Target, a tyrosine-type recombinase/integrase from Iocasia fonsfrigidae: MFCVNKKLGLRYYSLNEIKKVIQITQNLKHKTILVFIYSSGLRVSEVVKIKMNHIDIERKMLRVPQGKGKKDRYTILSDTALLYLRAYRSKYKIYEWLFPGRGEKHLSVRSVQKIFKKAVSKGI

Starting binder, a nanobody (VHH) of 114 residues: QVQLQESGGGLVQAGGSLRLSCAASGSISSFLSYGWYRQAPGKQREFVAISVGTLIVYAGSVKGRFTISRDNAKNTVYLQMNSLEPEDTAVYYCNVEKNFTDYWGQGTQVTVSA

Modelled complex:
Amino acid sequence: MFCVNKKLGLRYYSLNEIKKVIQITQNLKHKTILVFIYSSGLRVSEVVKIKMNHIDIERKMLRVPQGKGKKDRYTILSDTALLYLRAYRSKYKIYEWLFPGRGEKHLSVRSVQKIFKKAVSKGI
Amino acid sequence: QVQLQESGGGLVQAGGSLRLSCAASGSISSFLSYGWYRQAPGKQREFVAISVGTLIVYAGSVKGRFTISRDNAKNTVYLQMNSLEPEDTAVYYCNVEKNFTDYWGQGTQVTVSA
């Protein structure tokens, strides 16, 4: 299940819809974000907050912080996600946030939602 | 423990072509990725191309002109460079990743004259 904030509420996209969005997305940063969401079952609010130290490449694991007072959850990084991560790391400089926004901030949830909105408008 | 040796650089006129080769001291089928980077005088090393599994990515400045490929039997990675421009002048480096470690060659000079 994948939730995207819409003007009046949350919208759910099926895994098949997410797969179609991945197929038509050409920007490597955007495609890597979508592959992470699809293969690891991440919420948009989770994917934008990934840091490199949350990733254990050798164990193929991703730590997803759950917030203050909550235990972190762990999910698997697929072989496909690891391939995209390697390509993404080669093309982009990564400091704190795996997916940076402007300045020192992570990418916004709204930015990711726009990726989905653009793909939906093209007829997925 | 991986040793890489680039070759195929040289002087070429604008519009020309070169093929760079990178011979590896191990089976290239065991690498997670193989790629090419370049460094012009006074600049930072920049990404050119990478192959990771079936995924191939190019820098925007070379897309459509450069092609990365490999020959597993020869343990060699290639960069076919067409429609060369003076701005492509740089030392070109081969890179591979194995066991989460990056390995680099010594580089080969490519010079494109106007």
């Amino acid at each position: 299940m994948f939730c995207v904030n819409k003007k009046l509420g949350l919208r759910y996209y099926s895994l098949n819809e997410i797969k179609k969005v991945i197929q038509i997305t050409q920007n490597l940063k955007h495609k890597t974000i979508l592959v992470f969401i699809y293969s690891s079952g991440l919420r948009v609010s989770e994917v934008v907050k990934i840091k490199m130290n949350h990733i254990d490449i050798e164990r193929k694991m991703l730590r997803v912080p759950q917030g203050k007072g909550k235990k972190d959850r762990y999910t698997i990084l697929s072989d496909t996600a690891l391939l995209y991560l390697r390509a993404y790391r080669s093309k982009y400089k990564i400091y704190e946030w795996l997916f940076p926004g402007r300045g020192e901030k992570h990418l916004s949830v709204r930015s990711v939602q726009k990726i989905f909105k653009k793909a939906v408008s093209k007829g997925i | 423990q991986v040793q890489l040796q680039e070759s195929g650089g040289g002087l070429v006129q604008a519009g020309g072509s070169l093929r760079l080769s990178c011979a590896a001291s191990g089976s290239i089928s065991s690498f997670l990725s193989y790629g090419w980077y370049r460094q012009a005088p006074g600049k930072q090393r920049e990404f050119v191309a990478i192959s990771v599994g079936t995924l191939i990515v190019y820098a925007g400045s070379v897309k459509g002109r450069f092609t990365i490929s490999r020959d597993n039997a020869k343990n060699t990675v290639y960069l076919q460079m067409n429609s060369l421009e003076p701005e492509d002048t740089a030392v070109y480096y081969c890179n591979v990743e194995k066991n989460f470690t990056d390995y680099w060659g010594q580089g080969t000079q490519v010079t494109v004259s106007a």

The site lay mainly along a helical stretch of the target from Leu83 to Lys91, which presented nonpolar surface at Leu83, Tyr84, Leu85 and Ala87 and polar groups at Arg86, Arg89, Ser90 and Lys91. Around it were helical Leu28, Met52, Ile57 and Glu58, and loop residues Ile55, Lys93 and Leu98. Numbering is sequential along each chain and follows no antibody scheme. All structures and binding changes here were computed, not measured.

The first candidate combined V52F and V57W in the binder's CDR2. Val52 had rested against target Leu83, Arg86 and Ala87, and Val57 against target Leu28. Predicted affinity fell far below that of the starting design. No reliable binding pose emerged, so I can only infer that the aromatic rings were too bulky where valines had fitted.

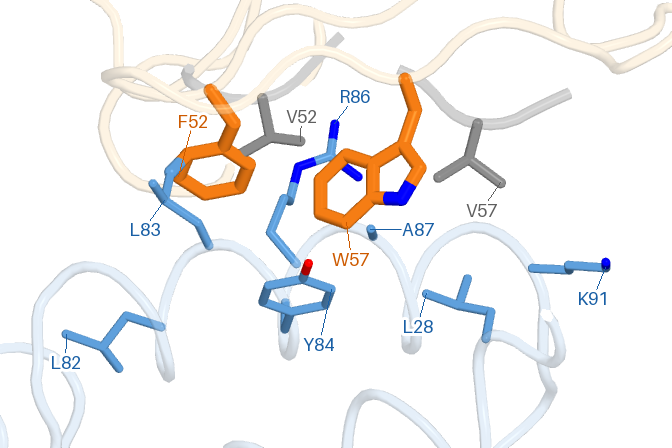
V52F and V57W, with old side chains in gray, new ones in orange and target residues, including Leu28, Leu83, Arg86 and Ala87, in blue. Each close-up shows one of several predicted models, with close polar atoms joined by dashes; the text goes by what most predictions agree on, which may be fewer bonds.

Next came S33G in CDR1 with I50L in CDR2. Ser33 had hydrogen-bonded to target Arg86, while Ile50 lay across Arg86, Ala87 and Ser90. This variant was dropped, as it was predicted to bind far worse. It could not be placed with confidence. Glycine may have loosened the loop, or leucine's different branching may have suited the helix poorly.

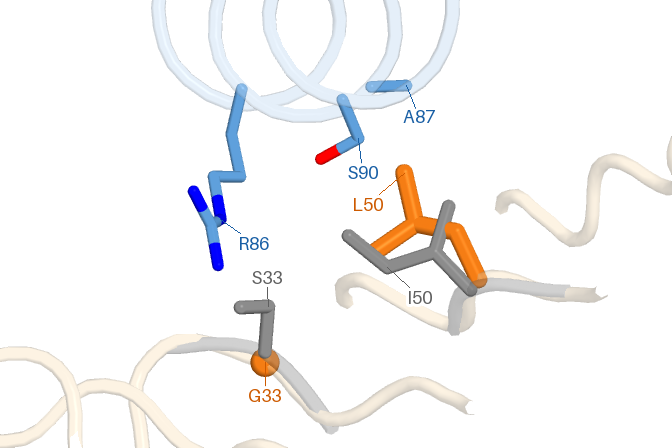
I50L and S33G laid onto the earlier pose, beside target Arg86, Ala87 and Ser90.

V57I added one carbon to the binder valine touching target Leu28. Incorporating it reduced modelled affinity. Isoleucine met the same leucine, so the contacts did not explain the loss, though there may have been little room to spare.

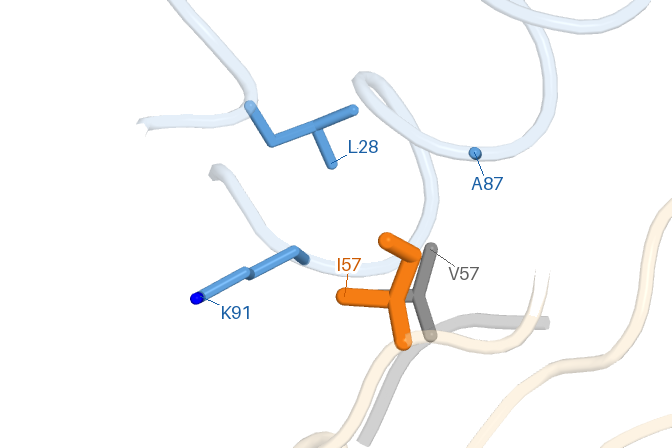
V57I with target Leu28, Ala87 and Lys91.

Another candidate paired Y34M in CDR1 with F100W in CDR3. Tyr34 had made no lasting contact with the target, whereas Phe100 leaned on target Ile57 and Glu58. The result was a gain in predicted affinity, and the pair was carried forward as the running best. Trp100 kept Ile57 and reached target Leu82 and Arg86, while Met34 stayed out of the interface. The larger indole probably bridged the two helical segments better, although an indirect contribution from Met34 could not be excluded.

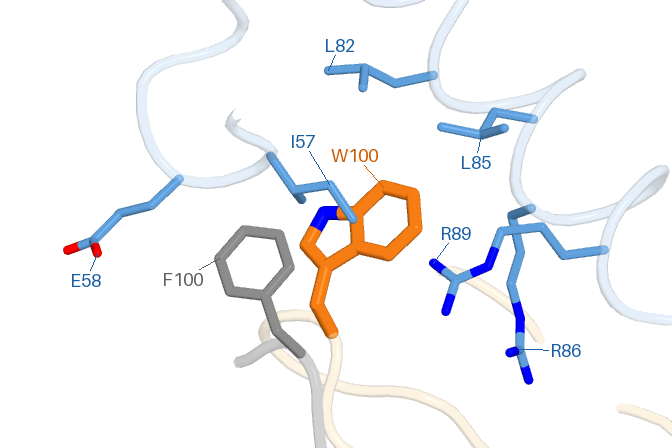
F100W among target Ile57, Glu58, Leu82, Leu85, Arg86 and Arg89.

E97D shortened a CDR3 glutamate that lay against target Arg86 and formed a salt bridge with it. Relative to the running best, computed binding improved, and the substitution was kept. Aspartate preserved both interactions. Elsewhere, binder Leu55 gained target Ala87 and binder Ile50 left Arg86. Holding the same charge on a shorter side chain may have let the nanobody settle more comfortably against the helix.

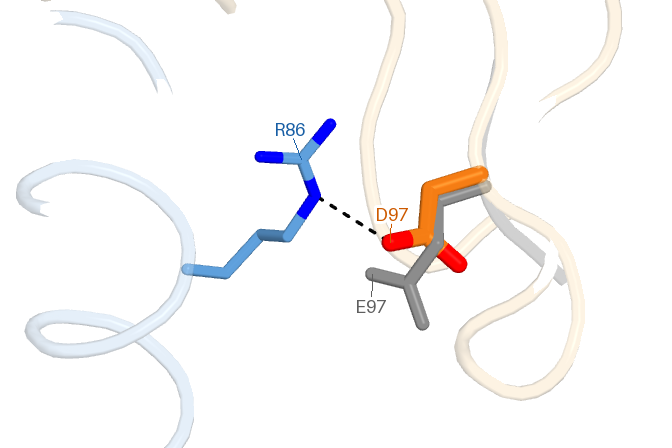
E97D beside target Arg86.

I56A trimmed a CDR2 residue that had no persistent target contact. The predicted effect on binding was unfavorable. Alanine found no partner either, but neighboring Leu55 lost its contact with target Ala87. Ile56 may therefore have helped to hold the loop in shape.

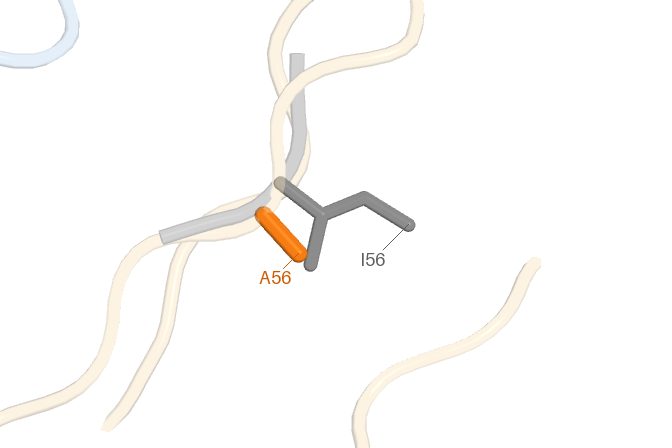
I56A, with no target residue near enough to be drawn.

V52L enlarged the binder valine seated against target Leu83, Arg86 and Ala87. Computed affinity went sharply down. Leucine touched the same residues, but its surroundings rearranged. Binder Tyr37 gained a hydrogen bond to target Ser90, binder Leu55 exchanged target Ala87 for Leu83, and binder Ser33 lost its bond to Arg86. I read this as a close fit disturbed by a longer side chain.

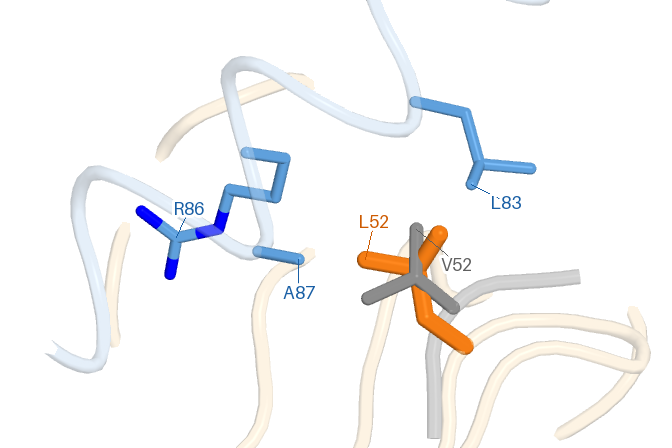
V52L against target Leu83, Arg86 and Ala87.

D97Q and D102E altered two CDR3 aspartates, each salt-bridged to target Arg86. The variant was predicted to bind worse and was set aside. Gln97 still lay against Arg86, now with a hydrogen bond, and Glu102 kept its salt bridge. Binder Ile50 regained Arg86, but the backbone hydrogen bond between binder Tyr58 and target Lys91 disappeared, as did the contact of Trp100 with target Leu85. Lengthening both side chains may have displaced their neighbors, though neither could be blamed alone.

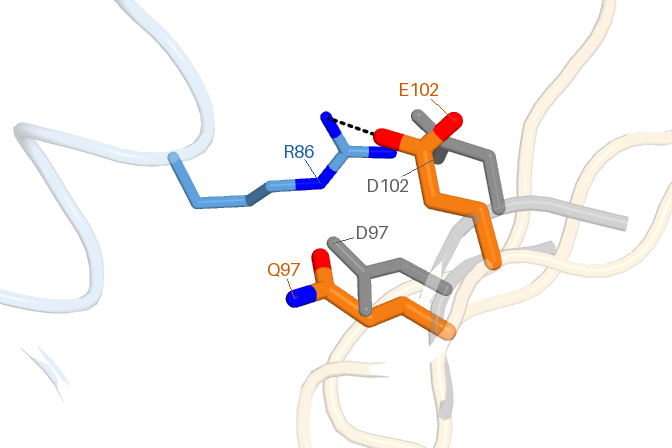
D97Q and D102E around target Arg86.

S33Q put a longer amide in place of the CDR1 serine that hydrogen-bonded to target Arg86. Introducing it greatly reduced expected affinity. The nanobody no longer had a well-defined pose. Glutamine can also form hydrogen bonds, so its size was the likelier problem.

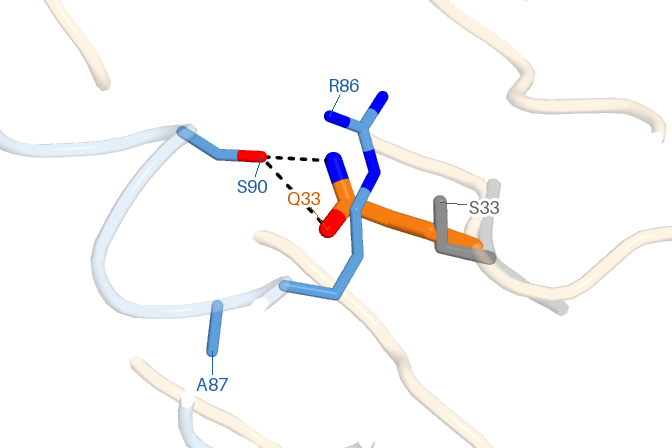
S33Q near target Arg86, Ala87 and Ser90.

V52L was then combined with W100E. Binder Val52 had contacted target Leu83, Arg86 and Ala87, and Trp100 by now covered target Ile57, Leu82, Leu85, Arg86 and Arg89. With these substitutions, much of the predicted affinity was lost, along with any dependable pose. Glutamate would offer little of the indole's broad nonpolar surface, but V52L had been very costly by itself, so the share due to W100E was unclear.

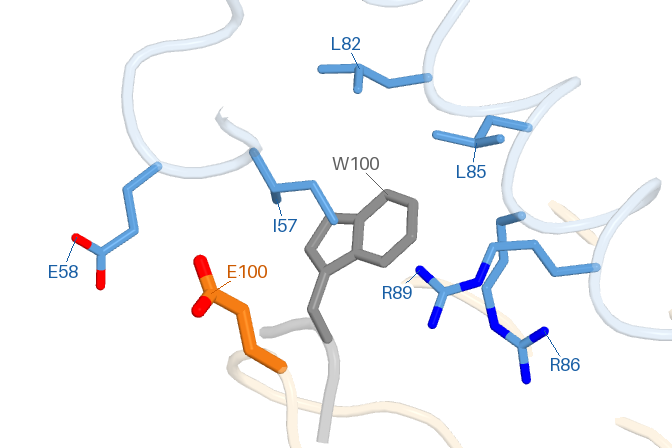
W100E laid onto the earlier pose, among target residues including Ile57, Leu85, Arg86 and Arg89.

N95P replaced an asparagine at the base of CDR3 that had originally hydrogen-bonded to target Arg86 but now only grazed it. Against the running best, modelled binding deteriorated. Proline made no sustained contact, and binder Ile50 picked up target Ala87. These changes explained little, but proline restricts the backbone and lacks an amide hydrogen, which may have strained the loop's foundation.

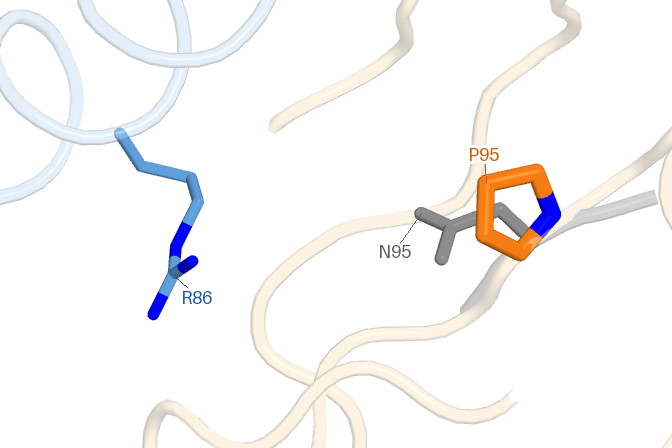
N95P near target Arg86.

S33N and Y58E were tested together. Binder Ser33 had bonded to target Arg86, and Tyr58 in CDR2 shared a backbone hydrogen bond with target Lys91. The computed effect on binding was strongly unfavorable. Both new residues merely brushed their former partners, and binder Leu32 and Leu55 came away from target Arg86 and Ala87, respectively. This again suggested limited room at position 33, although Y58E may have contributed. Placing an acid near Lys91 did not produce a salt bridge.

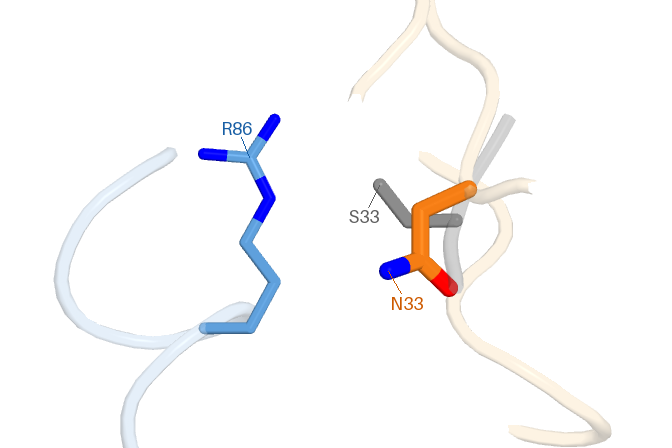
S33N beside target Arg86.

V52N and L55R made two nonpolar CDR2 residues polar. Val52 had sat on target Leu83, Arg86 and Ala87, and Leu55 on Tyr84 and Ala87. Predicted affinity went down. The pose shifted, leaving Asn52 with only Leu83 and Arg55 hydrogen-bonded to target Thr80. Binder Phe47 left target Lys91 for Leu28 and Ala87, and binder Val57 lost Leu28. The new contacts apparently did not repay the loss of nonpolar cover over this face of the helix.

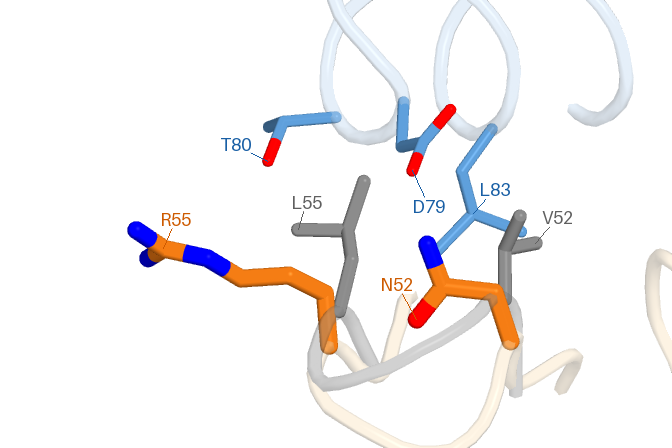
V52N and L55R near target Asp79, Thr80 and Leu83, with the old binder laid onto the new pose.

D97Q was next paired with N99G in CDR3. Asp97 had been salt-bridged to target Arg86, while Asn99 had no regular partner. This variant was predicted to bind better and became the running best. Gln97 lay against target Arg86 and Arg89 and hydrogen-bonded to Arg89, Ser90 and the backbone of Arg86. Gly99 only skimmed target Ile57, Glu58 and Arg89. Binder Tyr37 engaged Ser90 and Ile50 gained Ala87, although the Ser33 and Tyr58 hydrogen bonds were lost and Trp100 left target Leu82. Since D97Q had fared worse alongside D102E, context evidently mattered. Glycine's flexibility may have let glutamine reach its new partners, or retaining Asp102 may have helped.

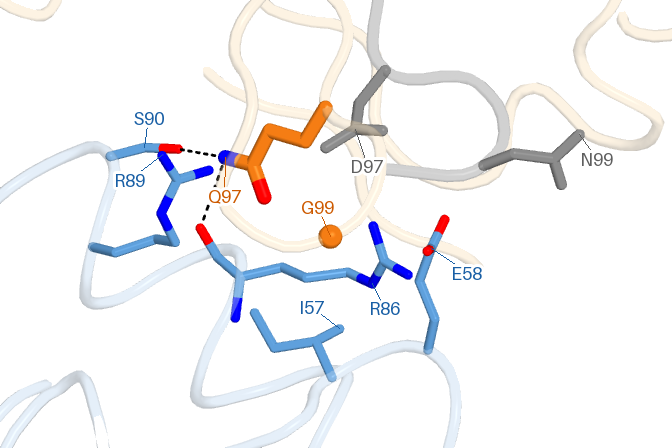
D97Q and N99G with target Ile57, Glu58, Arg86, Arg89 and Ser90.

V52L and G99M enlarged the binder valine on target Leu83, Arg86 and Ala87 and the glycine lying near target Ile57, Glu58 and Arg89. Incorporating both cut modelled affinity severely. No convincing pose was found. The leucine alone could have accounted for this, so the candidate said little about methionine at position 99.

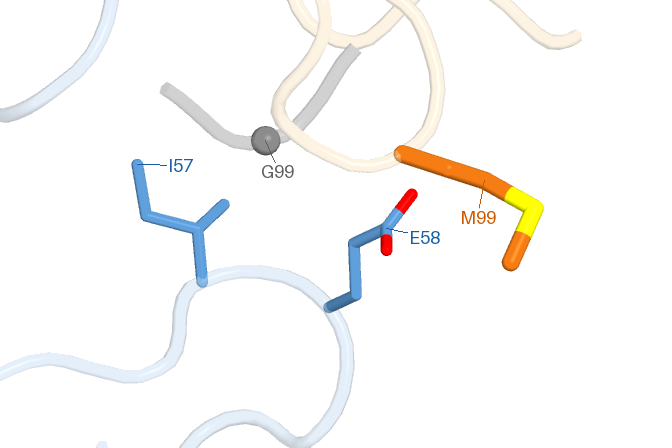
G99M laid onto the earlier pose, beside target Ile57 and Glu58.

L32F and Q97Y placed aromatic rings in CDR1 and CDR3. Leu32 had touched target Arg86, and Gln97 had bonded to Arg86, Arg89 and Ser90. The result was a loss of predicted affinity. Phe32 spread over target Leu82, Leu83 and Arg86, but Tyr97 only rested on Arg86, without glutamine's hydrogen bonds. Binder Ser33 recovered its bond to Arg86, while binder Tyr37 and Lys98 lost their packing against target Ser90 and Glu58, respectively. The polar network was probably worth more than the added aromatic surface, though the two substitutions were not separated.

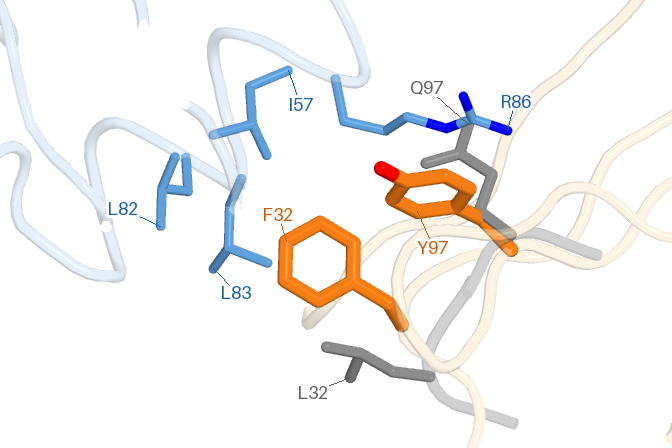
Q97Y and L32F with target Ile57, Leu82, Leu83 and Arg86, the old binder laid onto the new pose.

The best design overall was the one reached with D97Q and N99G. It differed from the start by Y34M, E97Q, N99G and F100W, had a confidently modelled interface, and was predicted to bind far better.

Its sequence: QVQLQESGGGLVQAGGSLRLSCAASGSISSFLSMGWYRQAPGKQREFVAISVGTLIVYAGSVKGRFTISRDNAKNTVYLQMNSLEPEDTAVYYCNVQKGWTDYWGQGTQVTVSA

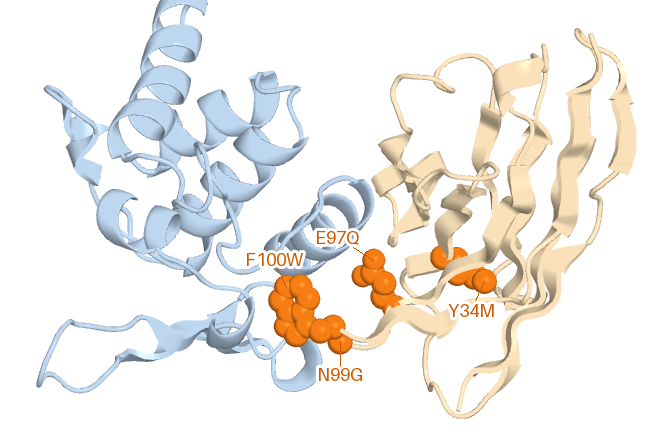
The whole final complex, with the target in pale blue, the binder in pale orange and side chains that differ from the start as orange spheres.

Taken together, the predictions favored a binder that covered the nonpolar face of the target helix with closely fitting aliphatic side chains. Binder Ile50, Val52 and Leu55 lay around target Ala87, with Val57 on target Leu28 and Ile56 apparently supporting the loop. Valine at position 52 was especially sensitive, since even leucine was far worse. From the framework, Tyr37, Phe47 and Gln44 engaged target Ser90, Lys91 and Lys93.

In CDR3, the predictions favored a large aromatic at position 100, where tryptophan, introduced with Met34, ended up against target Met52, Ile55, Ile57, Leu85 and Arg89. They also favored a polar side chain at 97 able to bond to the helix, at best glutamine accompanied by Gly99. Complementary charges completed the loop, with binder Lys98 paired to target Glu58 and binder Asp102 to target Arg89. They disfavored extra bulk at 52 or 57, replacement of the small Ser33, alanine at 56 and proline at 95. On the weaker evidence of paired substitutions, they also argued against polar residues at 52 and 55 and an aromatic ring at 97.